Researcher: How does a nanobody grip a surface where greasy and aromatic side chains lie beside acidic ones? That is the problem at this site on ribosomal silencing factor RsfS from Bacteroidota.

The target sequence: MQGQNKPGDIINCIIEGIKEKKGEEIVKLDLKNLEQAVTDYFIICHANSNRQVDAIADHVEKNLRKQYQEHVLHKEGTSQAEWILLDYANIVVHVFKKDVRNTYKLEELWGDGELTRISDLKEQE

The starting nanobody: DVQLVESGGGLVQPGGSLRLSCAASGRISSATILGWFRQAPGKEREFVVAIFRNRILDDAVSLEGRFTISRDNAKNTVYLQINSLRPEDTAVYYCASISWRSIPDVPDPSKVDYWGQGTLVTVSS

Backbone model:
Amino acid sequence: MQGQNKPGDIINCIIEGIKEKKGEEIVKLDLKNLEQAVTDYFIICHANSNRQVDAIADHVEKNLRKQYQEHVLHKEGTSQAEWILLDYANIVVHVFKKDVRNTYKLEELWGDGELTRISDLKEQE
Amino acid sequence: DVQLVESGGGLVQPGGSLRLSCAASGRISSATILGWFRQAPGKEREFVVAIFRNRILDDAVSLEGRFTISRDNAKNTVYLQINSLRPEDTAVYYCASISWRSIPDVPDPSKVDYWGQGTLVTVSS
């Protein structure tokens, strides 16, 4: 684990990678104020197909490796690509197929965290 | 380390009910997934149901809602209520603990961190 990178820079890299592959409804969940938090942040998004879920997760991983030399510590769910988890210790990325996201509602399970919606900016008109 | 102790198995008539218990101790947290697998004679161990915090995780392909999991957080105990028992339900039932980081692949027995010793349920005709 590379401990020299700022969490905000890593989070921004993750969010930009998700956007580049058209990931939808990106949220950041700040868990730092929870007494029994398992990590500091979740970054959550979804896509409409297994192929796109896999593409988003792969792109995020490659970007972090190339730009920040951050290597994933644990990766789960890649064979089905319905829910891929990328564990970077203090930041965990969740890429869901949309229907699976709606089933598990991970934001509600950790609902005492501080939620920020990333892609809520309206277009200028 | 996690220790899991099952109880409640036994001989039961078709159509009957049993309640299995699993007392969990050791390094258990709110982020630990607890669940049940079963292994019928000559079969591979198969996923039944799990619970993560207050969310039931199931793959209810052939259980028809007959199996219900619940959790007593004060006692770190999970229960499996088995109703309308059939001879096909005869199996050793195993309590399992799984890291939350494996949540996308919960039905996979290779992702289980700790197993209990099992409790035998026999449904006689």

Modeller: It has to cover the nonpolar patches while giving nearby charges partners or access to water. In the starting model, CDR2 meets the target's helical Y104 and L109 and the loop residue W110. CDR3 lies across strands carrying the target's W83, L85 and V92 and the acidic E76 and D87. Numbering runs sequentially along each chain, with no antibody scheme. All structures and outcomes here are computed, and none has been checked by experiment.

Researcher: What happens with F52K in CDR2, plus I103Q and P104E in CDR3?

Modeller: That variant is predicted to weaken binding greatly. The binder's F52 rests on target L109 and W110, its I103 on W83, and its P104 on E76, W83 and L85. The replacements have no reliable placement, but polar groups probably suit these largely greasy surfaces poorly.

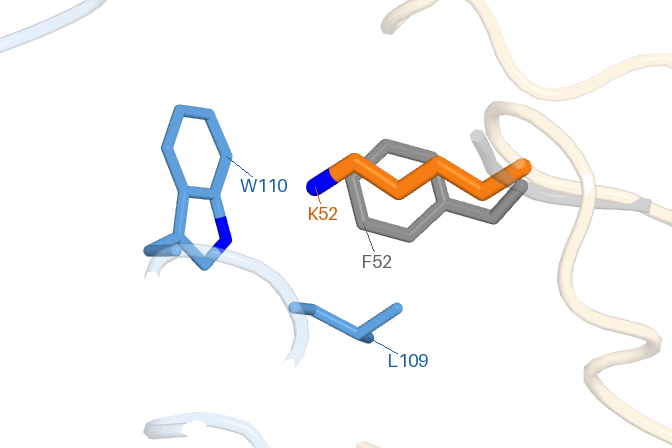
F52K overlaid on the earlier pose near target L109 and W110, with the old side chain gray, the new one orange and target residues blue. These views use one predicted model apiece and draw its polar contacts as dashes; the text goes by what most predictions agree on, which may be fewer bonds.

Researcher: And R55V, R101L and P104N?

Modeller: Predicted binding is much weaker, with no dependable pose. In the current lead, R55 hydrogen-bonds to the target's T103 backbone and R101 forms a salt bridge with target D87. Valine and leucine side chains can do neither, and the proline's packing changes too.

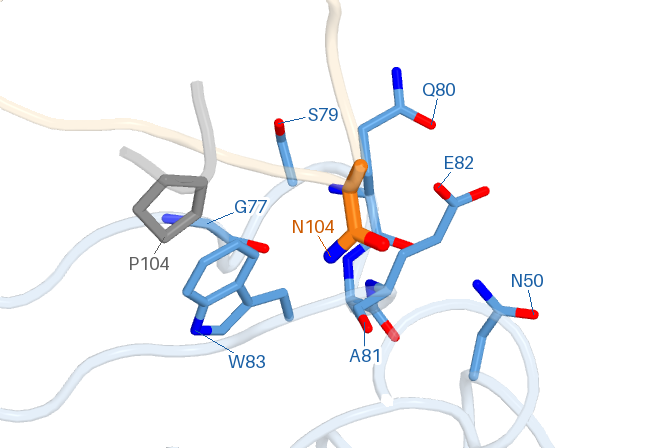
P104N overlaid on the earlier pose, with target G77, E82 and W83.

Researcher: What about N54L, L57R and P104R?

Modeller: They are predicted to weaken binding sharply, leaving the arrangement uncertain. The binder's N54 only grazes target L109, but L57 lies against target Y104. Arginines at 57 and 104 would bring charge to contacts made by nonpolar side chains, a plausible cost.

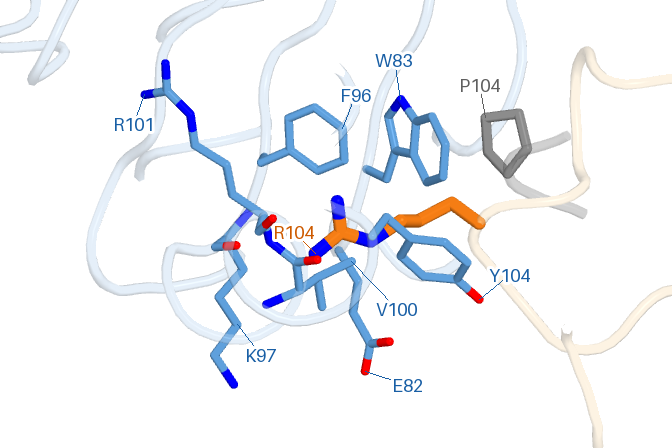
P104R overlaid on the earlier pose, with target W83, F96 and Y104.

Researcher: How do S30A, N54R and S102N fare?

Modeller: A large loss of binding is predicted. The original residues only brush the target: S30, in CDR1, at Q36, N54 at L109, and S102 at H74 and E76. No trustworthy pose emerges, and such light contacts don't explain the loss.

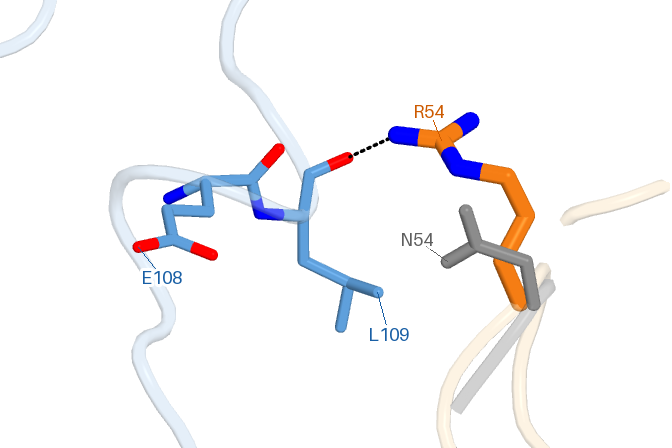
N54R with target E108 and L109.

Researcher: Suppose CDR3 takes R101M, D105Q and K111R.

Modeller: This is predicted to weaken binding severely, without a settled pose. Methionine cannot keep R101's salt bridge to target D87. Glutamine removes the binder's negative charge near target E76, and arginine could in principle preserve K111's pairing with E76, but their separate effects are unknown.

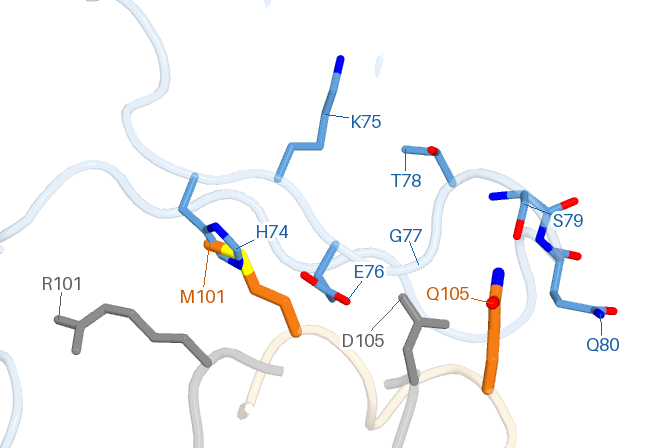
R101M and D105Q overlaid on the earlier pose, with target H74, E76 and G77.

Researcher: What does D105V do alone?

Modeller: It is predicted to weaken binding. The binder's D105 sits against target E76, like charge to like charge, but also hydrogen-bonds to the target's G77 backbone. Losing that bond may outweigh the relief from repulsion here, though the valine cannot be placed with confidence.

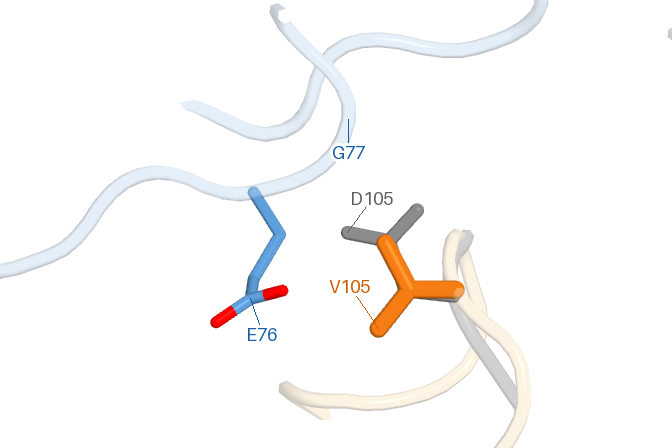
D105V with target E76 and G77.

Researcher: And S30Q, L57I and W100I?

Modeller: Binding is predicted to weaken markedly, so the starting design remains the current lead. Its W100 spans target V38, F42 and V92, a patch isoleucine may be too small to cover. The pose is unresolved, and the other swaps could contribute.

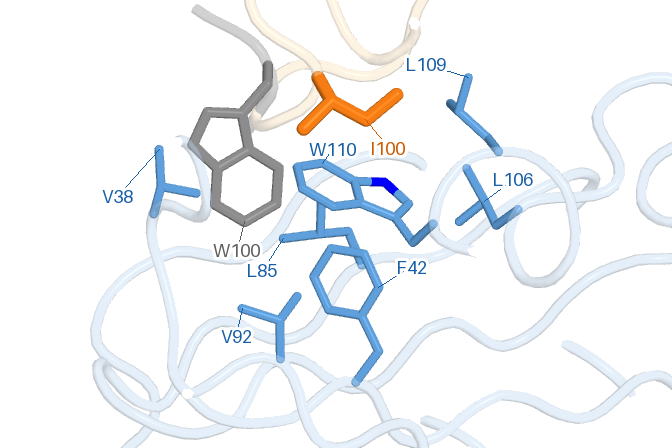
W100I with target V38, F42, L85 and V92.

Researcher: What about S29N, S102H and D105V?

Modeller: Together they are predicted to strengthen binding, and this variant becomes the current lead. H102 hydrogen-bonds to target E76, which serine scarcely reached. V105 lies against E76 without repelling it, though the G77 bond is gone, and N29 makes no lasting contact. The binder's R55 also gains a bond to the target's Y104 backbone, and R101 packs against target H74. Since D105V alone is unfavorable, its effect seems to depend on its companions, perhaps the histidine.

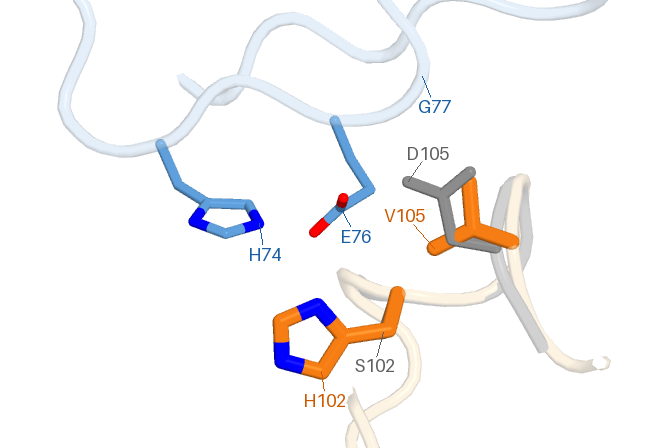
D105V and S102H with target H74, E76 and G77.

Researcher: What follows from F52I?

Modeller: This swap is predicted to strengthen binding and is carried forward. Isoleucine touches target L109 and W110 more lightly than phenylalanine does, while the binder's neighboring R53 gains a salt bridge to target D112. The smaller side chain may let CDR2 settle differently.

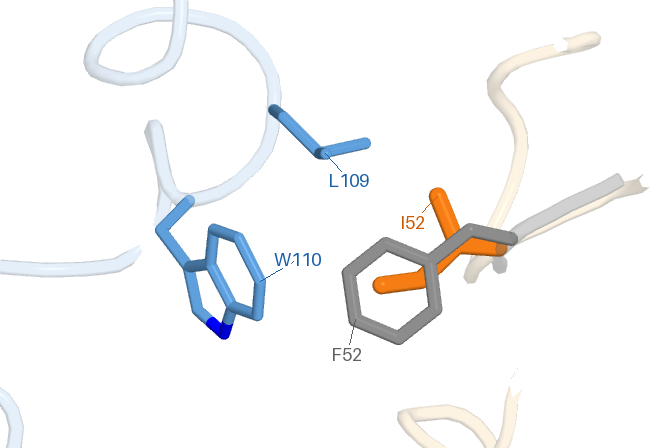
F52I with target L109 and W110.

Researcher: And V105Y?

Modeller: Weaker binding is predicted, so valine stays. Tyrosine reaches target G77 as well as E76, and the binder's I52 closes on target L109, but P104 loses its contact with E76. The bulky ring may displace the adjacent proline.

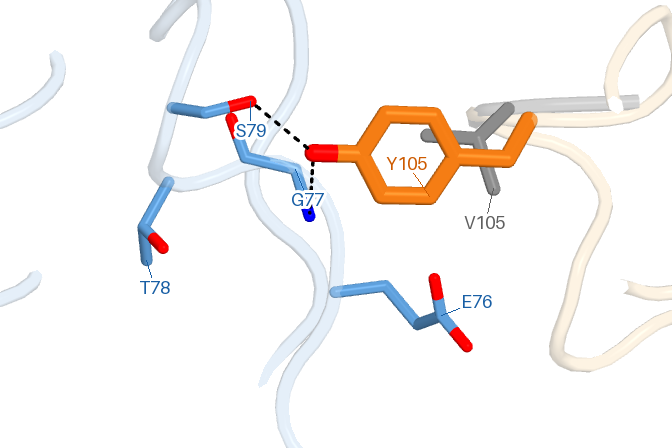
V105Y with target E76, G77, T78 and S79.

Researcher: How about L57V, I103S and P104H?

Modeller: The set is predicted to weaken binding substantially, and no clear pose results. Valine offers less reach toward target Y104, serine offers little to cover target W83, and histidine replaces the compact proline beside it. Lost nonpolar packing is a reasonable inference.

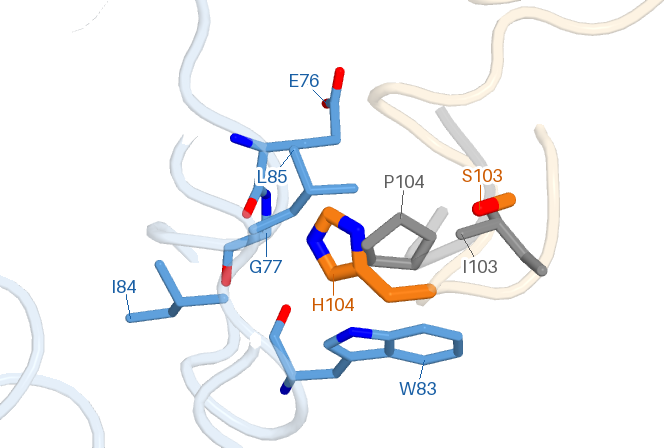
P104H and I103S overlaid on the earlier pose, with target E76, W83 and L85.

Researcher: What of A31I, R53Y and P104D?

Modeller: Predicted binding falls steeply. The binder's A31 just skims target V38 and W110, so there may be little room for isoleucine. Tyrosine gives up R53's salt bridge, and aspartate would put an acid near target E76. Without a credible pose, these remain possibilities.

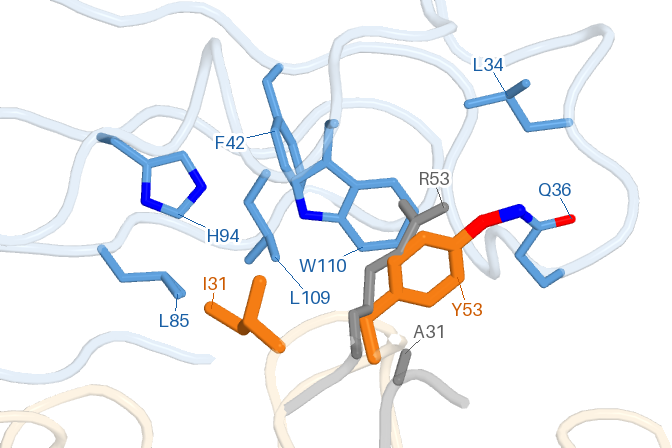
R53Y and A31I with target Q36, L109 and W110.

Researcher: And N54Y, P104S and K111F?

Modeller: These are predicted to weaken binding considerably, with the placement in doubt. Phenylalanine cannot replace K111's salt bridge to target E76, and serine lacks the ring with which proline covers target W83 and L85 and stiffens its own loop. The tyrosine's part is unclear.

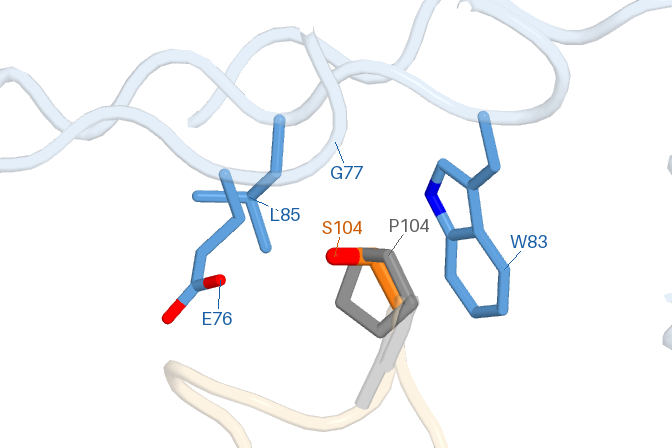
P104S with target E76, G77, W83 and L85.

Researcher: What comes of R55M, I103T and K111Y?

Modeller: Much weaker binding is predicted, with no firm pose. Methionine might still lean on target L109 but cannot supply R55's side-chain hydrogen bond. Threonine offers target W83 less nonpolar surface, and tyrosine removes a positive partner for target E76.

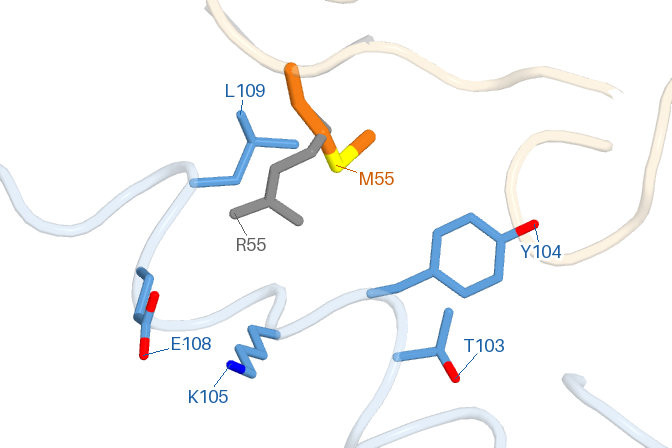
R55M overlaid on the earlier pose, with target Y104, E108 and L109.

Researcher: How do R53F, R101L and P104F compare?

Modeller: They are predicted to weaken binding heavily, so the current lead stands. The binder loses its salt bridges to target D112 and D87, and phenylalanine is far bulkier than proline. The new contacts are uncertain, but added grease doesn't appear to compensate.

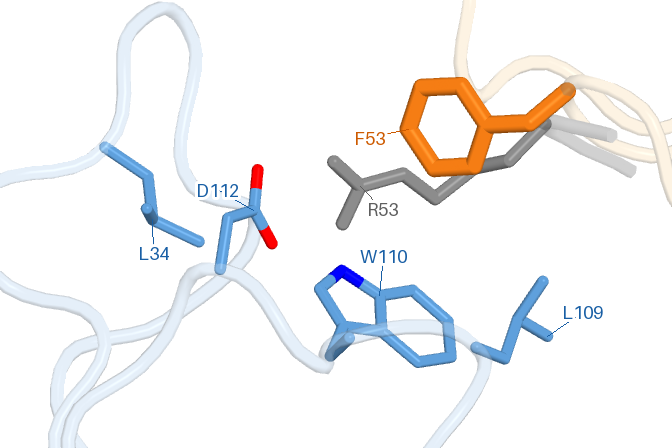
R53F overlaid on the earlier pose, with target L109, W110 and D112.

Researcher: And A31S, I52V and R53N?

Modeller: This variant is predicted to strengthen binding and takes over as the current lead. S31 hydrogen-bonds to target W110, V52 packs against target L109 and W110, and N53 trades arginine's packing and D112 bridge for a bond to the L109 backbone. The binder's R55 shifts its backbone bond from target Y104 to E108, D58 now touches and hydrogen-bonds to Y104, and W100 loses target F42. Smaller CDR2 side chains may allow a closer fit, though no single swap can take the credit.

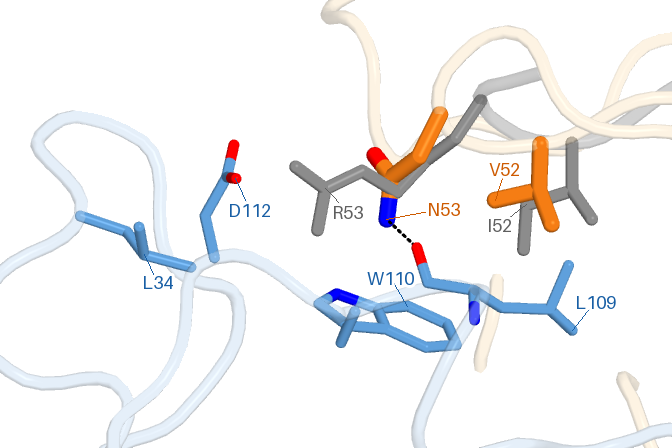
R53N and I52V with target L34, L109, W110 and D112.

Researcher: Which design comes out best overall?

Modeller: That last variant, which carries S29N, A31S, F52V, R53N, S102H and D105V. It has a confidently modelled interface and is predicted to bind far more strongly than the start.

Its sequence: DVQLVESGGGLVQPGGSLRLSCAASGRINSSTILGWFRQAPGKEREFVVAIVNNRILDDAVSLEGRFTISRDNAKNTVYLQINSLRPEDTAVYYCASISWRHIPVVPDPSKVDYWGQGTLVTVSS

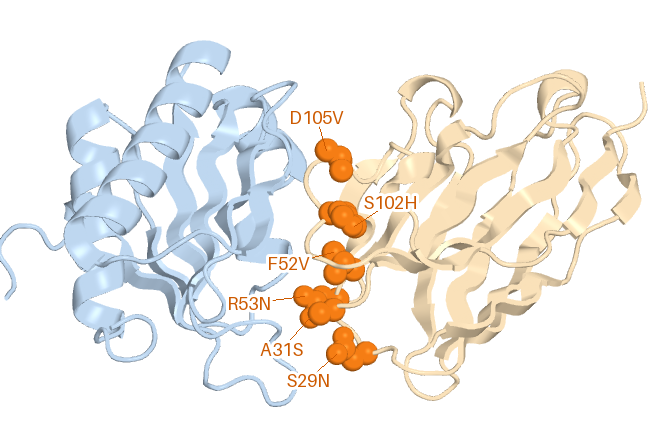
The whole final complex, with the target pale blue, the binder pale orange and side chains that differ from the start as orange spheres.

Researcher: So what does this target want from a binder?

Modeller: The predictions favor a nonpolar CDR3 core, with W100 on target V38, L85 and V92, I103 on target W83 and W110, and P104 on target W83 and L85. Around it they favor partners for the target's acids: R101 for D87, and H102 and K111 for E76, with a compact valine at 105 alongside the histidine.

At the target's L109 and W110, they favor a small aliphatic residue at binder position 52 and short hydrogen-bonding side chains at 31 and 53. The binder's R55 bonds to the nearby backbone, while L57 and D58 hold target Y104.

They argue against aromatic bulk at 52 or 105, polar replacements for I103, and stripping the charge from R55, R101 or K111. Every variant replacing P104 is also predicted to bind far more weakly. The warnings for 55, 101, 103, 104 and 111 rest on combined swaps, so each position's own share remains an inference.